Tuning a nanobody against valyl-tRNA synthetase

The target, valyl-tRNA synthetase (possibly a single domain of it): MRVFLATVAGCLLATTAFAAQARALSQNERQVCGWGSQIAAEAQQAKLSGVTLYATRKRLQARKFDKPWMRMTAFGITEQTYNSRSQLKPAAIKQTYYEQCAQHAVAKR

The starting nanobody: DVQLVESGGGLVQPGGSLRLSCAASGFTSSILYMGWFRQAPGKEREFIGAIPQDGDEKFYAVSVKGRFTISRDNSKNTLYLQMNSLRPEDTAVYYCAAFVSGYTLFFAGSLYWGQGTLVTVSS

The two are predicted to dock like this:
């Protein structure tokens, strides 16, 4: 069907565009987006496992973060993940987060 | 123009009180979390407390719990920090921080910082 062919082509184009945007990122931007994508994946896993947002917030409050900005960012990522109705697997959320983080970093320049 | 502007810093005697404000402007997306940090000379920036958009669950560092109260007025896009029973160890530059939602379902947005306001607790 034409829709499936366009979807396959769109997936290939999205894959190449993702790789190009990743190469355009600085090392710091790659680390920030990678770290954030891991937080998003962990939040999605907790959500899909039936852990309440309240319980996940308490875990984040007790967690040690290496940099001052990480705690607030982790709270924000977690809130947005739980607000989403998505049932995607954590690995898919990780990839999607990284791609959108990279797109945002390039656009912000 | 996205901005966070702190105010209310100054010189106060030990045992005294100050109220800090942080006015947020220019944000087009929801501010999901706001919080306070501080940085004393020669030290790392330290988390003080955070408050979600709906205000339901406030979080505080152990060092300030019971003395500091964080609050948020969403109609004014303003964050507050009521600091009581101040001690010389509370001397620092105090920073407002905001986490803003992203434009897409899976992007969490960006963390923004204010310029800081100096609090000096001294006899």
């Amino acid at each position: 069907m034409r829709v499936f062919l366009a979807t396959v082509a769109g997936c290939l184009l999205a894959t190449t565009a993702f790789a190009a945007q990743a190469r355009a990122l600085s090392q710091n931007e790659r680390q920030v987006c990678g770290w954030g994508s891991q937080i998003a994946a962990e939040a999605q896993q907790a959500k899909l496992s039936g852990v309440t947002l309240y319980a996940t917030r308490k875990r984040l409050q007790a967690r040690k973060f290496d940099k001052p900005w990480m705690r607030m960012t982790a709270f924000g990522i977690t809130e947005q993940t739980y607000n989403s109705r998505s049932q995607l697997k954590p690995a898919a959320i990780k990839q999607t987060y990284y791609e959108q983080c990279a797109q945002h970093a390039v656009a912000k320049r | 123009d996205v901005q966070l502007v702190e105010s209310g810093g100054g010189l106060v005697q030990p045992g005294g009180s100050l109220r800090l404000s942080c006015a947020a402007s220019g944000f087009t997306s929801s501010i999901l979390y706001m919080g306070w940090f501080r940085q004393a000379p020669g030290k790392e920036r330290e988390f003080i407390g955070a408050i979600p958009q709906d205000g339901d669950e406030k979080f505080y560092a152990v060092s300030v719990k019971g003395r500091f109260t964080i609050s948020r007025d969403n109609s004014k896009n303003t964050l507050y920090l009521q600091m009581n029973s101040l001690r010389p160890e509370d001397t620092a530059v105090y920073y407002c921080a905001a986490f803003v939602s992203g434009y897409t379902l899976f992007f969490a947005g960006s963390l923004y910082w204010g310029q800081g306001t100096l609090v000096t607790v001294s006899s």

The site is mostly helical. The binder's CDR1 and CDR2 loops meet target Arg57, Gln61, Phe75 and Glu79, its framework lies against target Pro68, Trp69, Arg71 and Met72, and CDR3 reaches from that patch toward target Gln80 and Gln100. All structures and binding outcomes here are computed predictions, not assay measurements.

Each trial alters the template, meaning the best design so far. Residues are numbered sequentially along each chain, not by an antibody scheme.

1. Compare the glycine 35 to leucine variant with the template: which is predicted to bind more tightly? Result: the template, by a wide margin. Gly35, in CDR1, only grazes target Met72. With leucine the binder cannot be placed reliably on the target, so there are no new contacts to explain the loss.

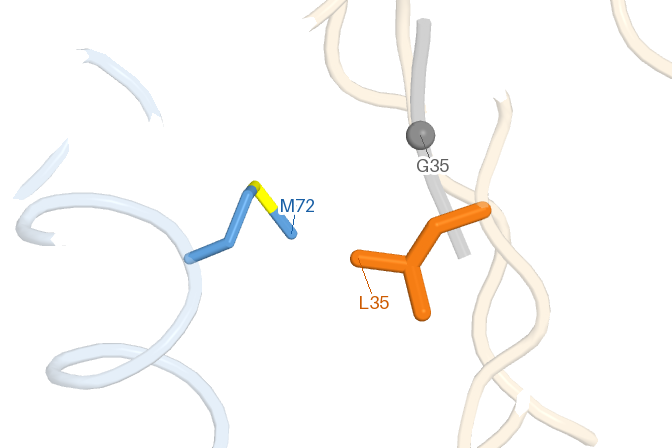
Glycine 35 to leucine beside target Met72, with the old side chain in gray, the new one in orange and the target in blue. Dashes in these pictures mark polar contacts in a single prediction; some don't hold up in repeat predictions, and the text doesn't count them.

2. Would you expect alanine 108 to valine to loosen the binder's modelled hold? Result: no, it is predicted to tighten it. In CDR3, Ala108 hardly reaches target Gln80 and Tyr97, whereas valine rests against target Tyr97, Gln100 and Cys101. Its extra methyl groups probably fill space that alanine leaves empty. Binder Ala50 also gains contact with target Phe75, and binder Phe106 with target Gln100. Val108 joins the template.

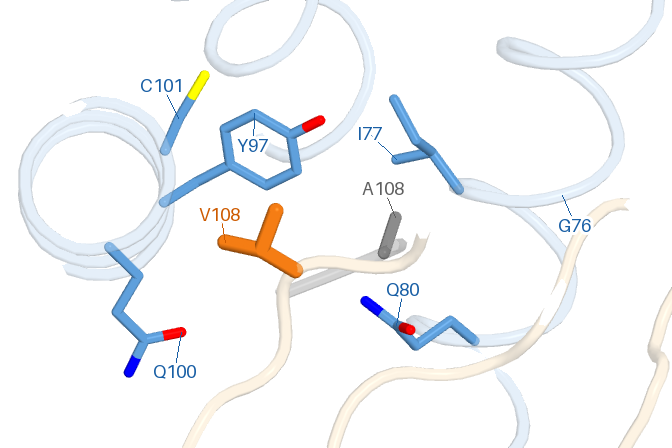
Alanine 108 to valine among target Gln80, Tyr97, Gln100 and Cys101.

3. Does leucine 111 to aspartate leave the predicted affinity intact? Result: no, computed affinity drops steeply. Leu111, in CDR3, nestles against target Trp69 and Met72, and the variant yields no trustworthy bound arrangement. Burying a charge against these nonpolar side chains is likely to be costly. Leucine stays.

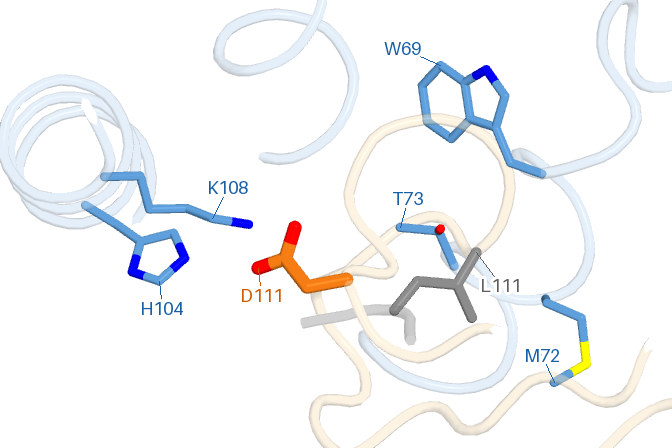
Leucine 111 to aspartate, laid onto the earlier design's pose, near target Trp69, Met72 and Thr73.

4. Which is predicted to bind more tightly, the phenylalanine 99 to leucine variant or the template? Result: the template. The CDR3 ring lies across target Thr73, Gly76 and Ile77, while leucine meets target Met72 instead. A helical glycine leaves a shallow hollow that a flat ring may cover better. Contacts also shift elsewhere, with binder Pro52, for example, leaving target Arg57.

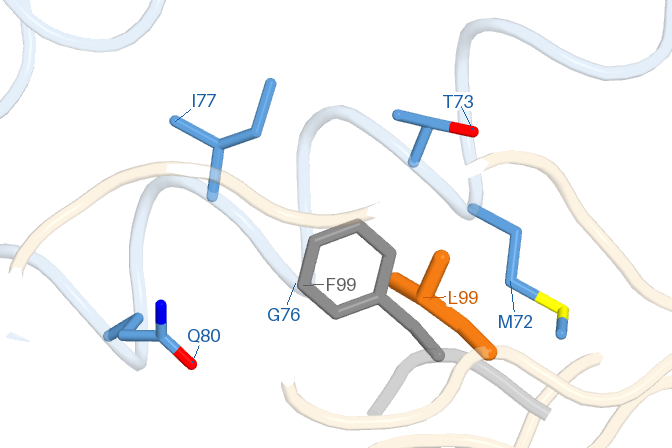
Phenylalanine 99 to leucine with target Met72, Thr73, Gly76 and Ile77.

5. Would you expect phenylalanine 59 to threonine to loosen the modelled hold? Result: yes, it loosens in the prediction. Phe59, in CDR2, spans target Gln61, Arg71 and Phe75. Threonine still meets Gln61 and Phe75 but falls short of Arg71, and presumably offers a poorer surface to the target's aromatic ring. The template keeps phenylalanine.

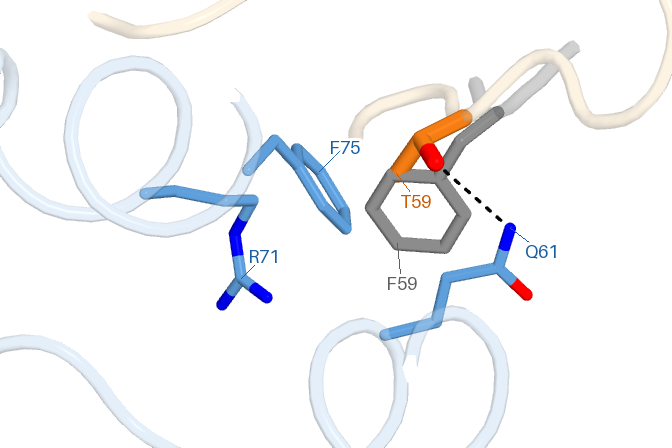
Phenylalanine 59 to threonine facing target Gln61, Arg71 and Phe75.

6. Does methionine 34 to threonine preserve the predicted affinity? Result: yes, computed affinity is about the same. Either residue at this CDR1 position merely brushes target Met72, which suggests that the side chain contributes little to the interface. With no gain, the replacement is not carried forward.

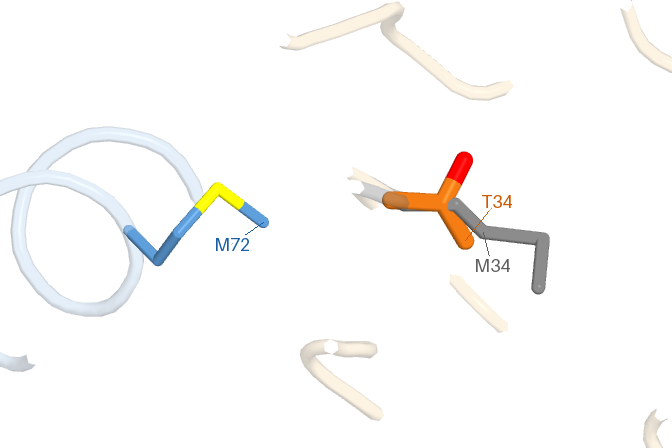
Methionine 34 to threonine near target Met72.

7. Set the glycine 109 to aspartate variant beside the template: which has the tighter predicted binding? Result: the template does. Gly109, in CDR3, scarcely meets target Gln80. Aspartate contacts target His104 and forms a salt bridge with target Lys108, but other loop contacts rearrange, and binder Gly102 loses its backbone hydrogen bond to target Gln80. Giving up glycine's flexibility may cost more than the new contacts repay.

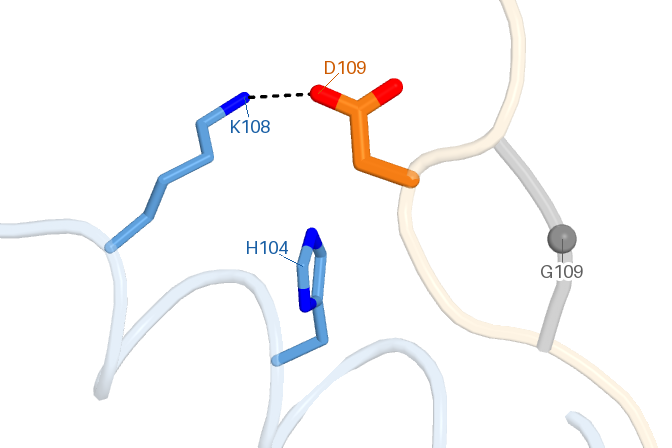
Glycine 109 to aspartate with target His104 and Lys108, the old binder laid onto the new pose.

8. Should phenylalanine 107 to proline loosen the modelled hold? Result: no, the predicted hold is essentially unchanged. In this template the CDR3 residue only skims target Gln80, Tyr97 and Gln100, so there may be little to lose, and proline still skims Gln80. Framework contacts with target Pro68 and Trp69 disappear without evident cost. Phe107 remains.

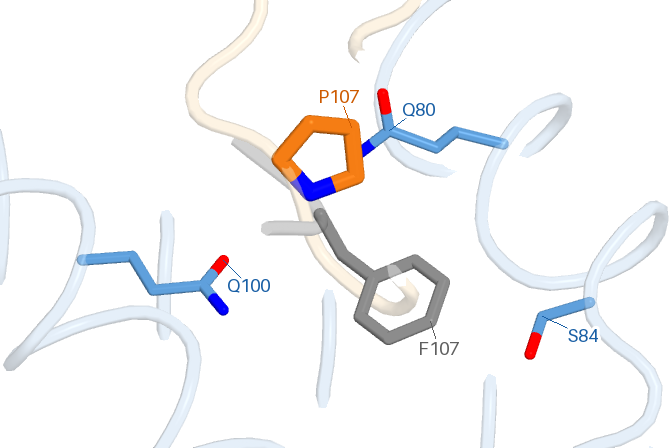
Phenylalanine 107 to proline near target Gln80, Ser84 and Gln100.

9. Does proline 52 to asparagine leave the predicted affinity intact? Result: no, computed affinity falls sharply. Pro52, in CDR2, sits against target Arg57, whereas asparagine makes only glancing contact with target Arg57 and Glu79. Proline's rigid ring may both supply a packing surface and hold the loop in shape. The replacement is dropped.

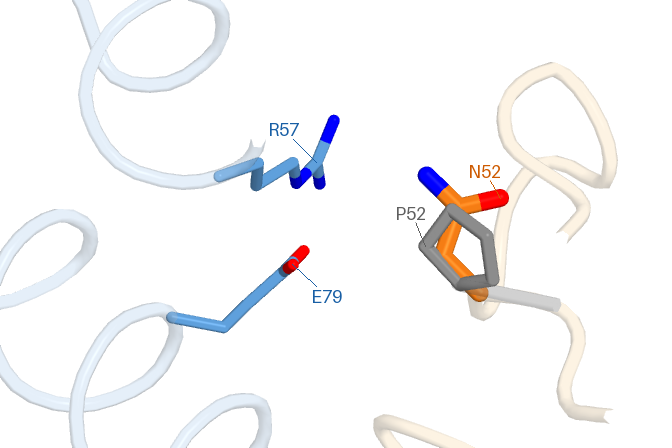
Proline 52 to asparagine beside target Arg57 and Glu79.

10. Compare the glycine 35 to proline variant with the template: which is expected to bind more tightly? Result: the template, by far. Glycine's faint contact with target Met72 gives way to a complex that cannot be modelled with confidence. Proline restricts the backbone and removes its amide hydrogen, which could disturb the strand at the end of CDR1, though no contacts are available to support this.

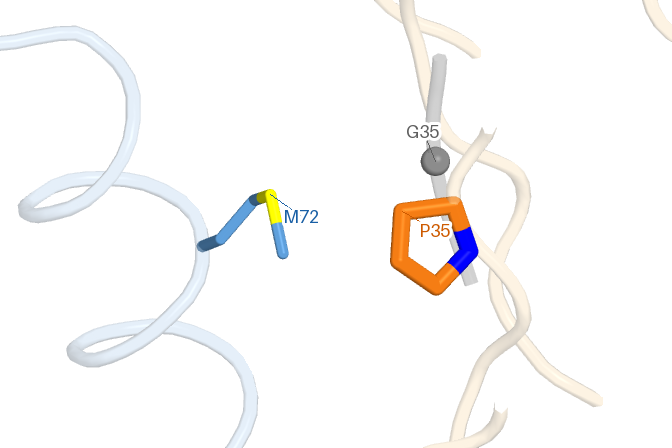
Glycine 35 to proline next to target Met72.

11. Would you expect glutamate 57 to aspartate to loosen the modelled hold? Result: no, the predicted hold tightens. Both versions of this CDR2 residue lean on target Tyr54 and Arg57, but aspartate adds a salt bridge to target Lys58 and a hydrogen bond to target Gln61. The charge is the same, so the shorter side chain probably positions it better. Asp57 joins Val108 in the template.

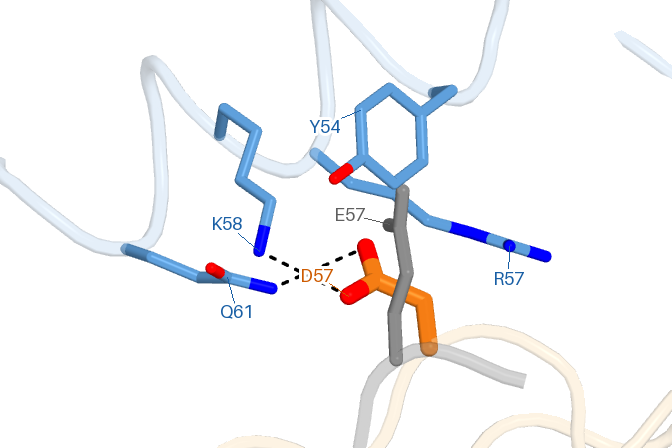
Glutamate 57 to aspartate among target Tyr54, Arg57, Lys58 and Gln61.

12. Do aspartate 54 to isoleucine and serine 101 to aspartate together leave the predicted affinity intact? Result: yes, computed affinity holds about level. In CDR2, isoleucine gives up a salt bridge to target Arg57. In CDR3, aspartate presses against and hydrogen-bonds to target Gln80, which serine hardly reaches. Loss and gain may cancel, or both may be small. Neither replacement is kept.

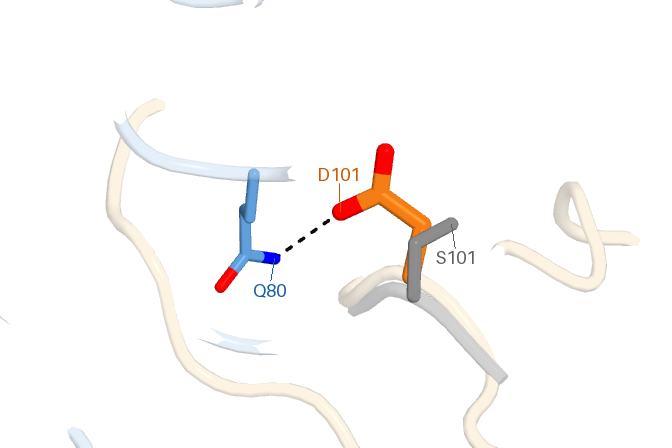
Serine 101 to aspartate beside target Gln80.

13. Which is predicted to bind more tightly, the template or a variant with aspartate 57 to serine and phenylalanine 99 to arginine? Result: the template, and the gap is large. Serine keeps contact with target Arg57 and bonds to target Gln61 through the backbone, but loses target Tyr54 and the salt bridge to Lys58. Arginine retains the ring's contacts with target Thr73 and Gly76 and adds a hydrogen bond to Thr73, yet brings charge to a largely nonpolar patch. Either replacement could be responsible.

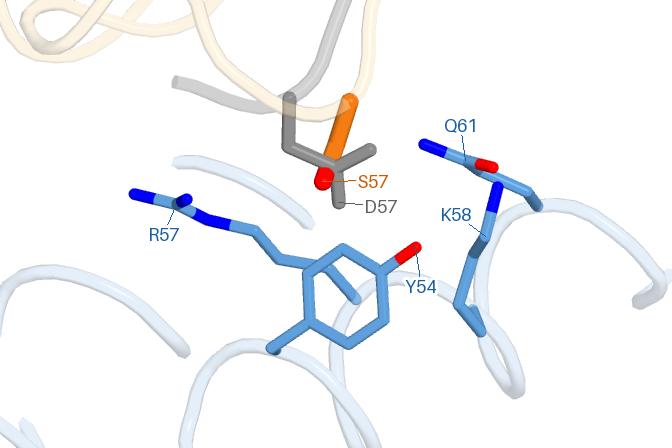
Aspartate 57 to serine with target Tyr54, Arg57, Lys58 and Gln61.

14. Would you expect leucine 32 to threonine, with phenylalanine 59 to methionine, to loosen the modelled hold? Result: yes, the predicted hold loosens greatly. In CDR1, threonine keeps leucine's contact with target Glu79 but not Gln80. In CDR2, methionine keeps target Gln61 and Phe75 but not Arg71. Binder Asp57 also loses its polar links to target Lys58 and Gln61. These losses may add up, though neither replacement can be singled out, and both are dropped.

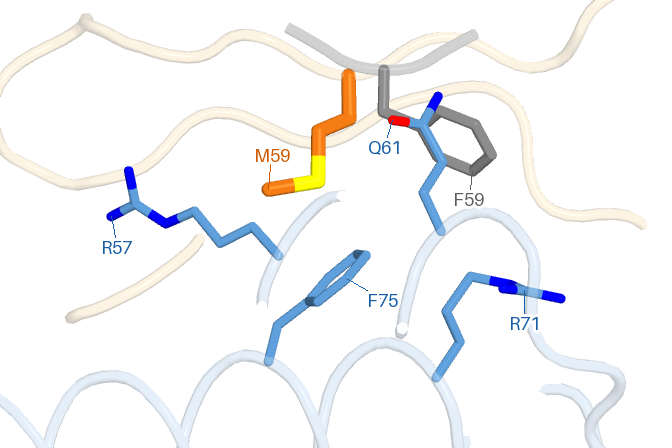
Phenylalanine 59 to methionine near target Arg57, Gln61, Arg71 and Phe75.

15. Do tyrosine 33 to isoleucine and phenylalanine 107 to glutamine preserve the predicted affinity? Result: yes, computed affinity is much the same. In CDR1, isoleucine maintains tyrosine's contacts with target Phe75 and Glu79 and adds Met72. In CDR3, glutamine keeps the backbone hydrogen bond to target Gln80, while losing the one to Gln100 and the contact with His104. Neither ring appears essential in this pairing, and the template stands.

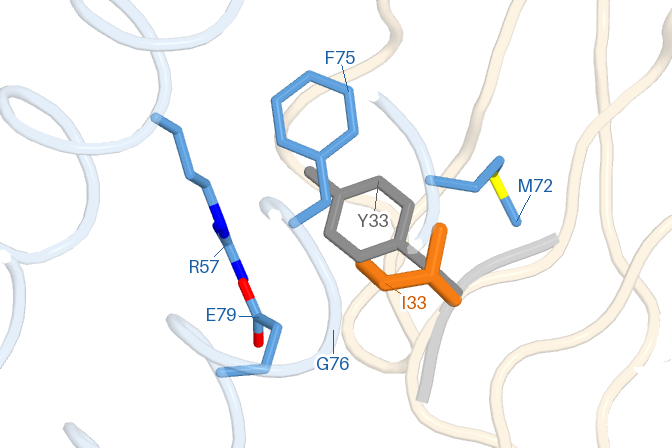
Tyrosine 33 to isoleucine facing target Met72, Phe75 and Glu79.

16. Compare the template with a variant carrying tyrosine 33 to phenylalanine and phenylalanine 59 to threonine: which has the tighter predicted binding? Result: the template, by a long way. Binder Phe33 keeps target Phe75 and Glu79 and adds Met72, while binder Thr59 gains a hydrogen bond to target Gln61 but loses Arg71. Threonine alone is unfavorable in trial 5, so it probably contributes, but the contacts do not explain the size of the drop.

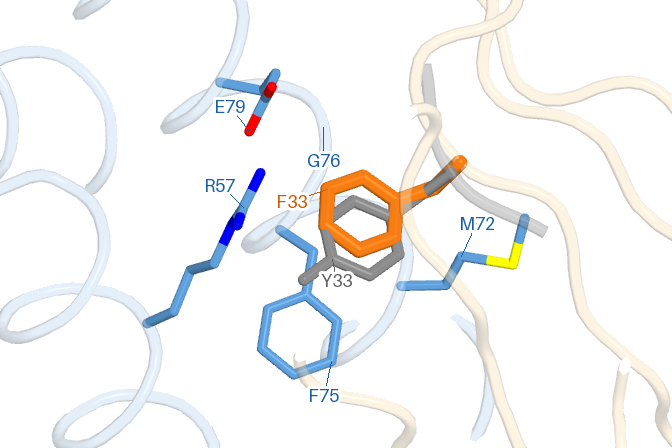
Tyrosine 33 to phenylalanine with target Arg57, Met72, Phe75 and Glu79.

17. Should phenylalanine 59 to glutamine loosen the modelled hold? Result: yes, it is predicted to loosen. Like threonine and methionine, glutamine meets target Gln61 and Phe75 but misses Arg71. Binder Ala50 also parts from target Phe75, and binder Asp57 loses its hydrogen bond to target Gln61. A broad, rigid ring seems to support this part of CDR2 better than a flexible polar chain, and Phe59 stays.

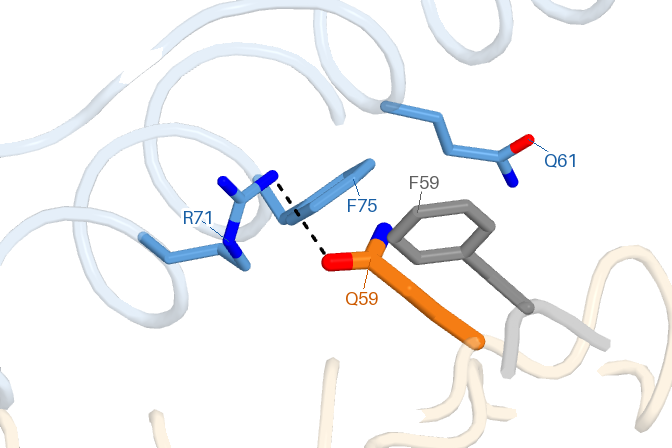
Phenylalanine 59 to glutamine beside target Gln61, Arg71 and Phe75.

18. Do glycine 35 to phenylalanine and leucine 105 to arginine leave the predicted affinity intact? Result: no, computed affinity actually increases greatly. Where glycine only grazes target Met72, phenylalanine lies against both Met72 and Phe75. In CDR3, arginine gives up leucine's contact with target Ser84 and just brushes target Gln80 and Gln100. Binder Phe99 regains target Ile77, while binder Phe59 loses target Arg71, so that contact appears dispensable. The new ring plausibly fills a nonpolar gap, but neither replacement is tried alone, and the contacts do not show why leucine at position 35 fares so differently. Both replacements are kept.

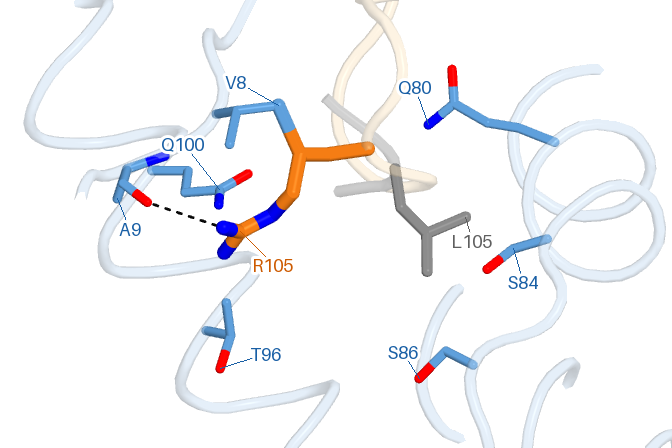
Leucine 105 to arginine with target Gln80, Ser84, Ser86, Thr96 and Gln100.

The best design overall carries Phe35, Asp57, Arg105 and Val108. It is predicted to bind far better than the starting nanobody, and its interface is modelled with confidence.

Its sequence: DVQLVESGGGLVQPGGSLRLSCAASGFTSSILYMFWFRQAPGKEREFIGAIPQDGDDKFYAVSVKGRFTISRDNSKNTLYLQMNSLRPEDTAVYYCAAFVSGYTRFFVGSLYWGQGTLVTVSS

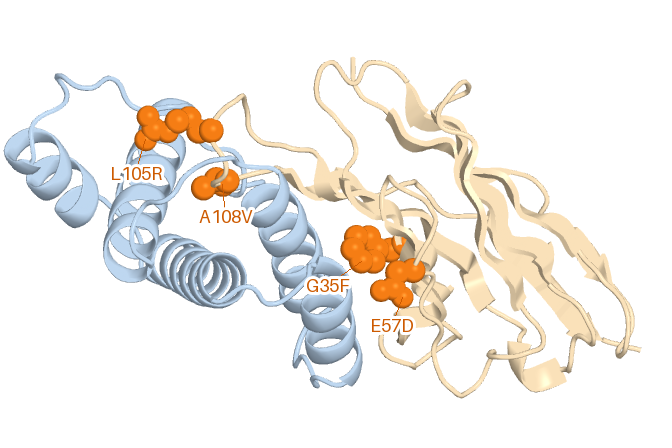
The whole final complex, with the target in pale blue, the binder in pale orange and the side chains that differ from the start as orange spheres.

What does this target want from a binder? The predictions favor nonpolar cover for its helical surface from Trp69 to Ile77. The binder supplies leucine at 111 against target Trp69 and Met72, phenylalanine at 99 over target Gly76, and phenylalanine at 59 beside target Phe75. Phenylalanine at 35 extends this cover, although it is supported only in company with arginine at 105. Valine at 108 adds compact packing against target Tyr97 and Cys101.

At the polar edges, the predictions favor a short acidic side chain at binder position 57, facing target Lys58 and Gln61, and proline at 52 against target Arg57. The best design also holds target Gln80 through CDR3 backbone hydrogen bonds. Binder positions 34 and 107 appear tolerant of the replacements tried.

The predictions argue against aspartate at binder positions 109 and 111, leucine or proline at 35, asparagine at 52, and giving up the rings at 59 and 99. A new salt bridge or hydrogen bond is not enough in itself, and seems to help only when the surrounding packing and loop contacts largely survive.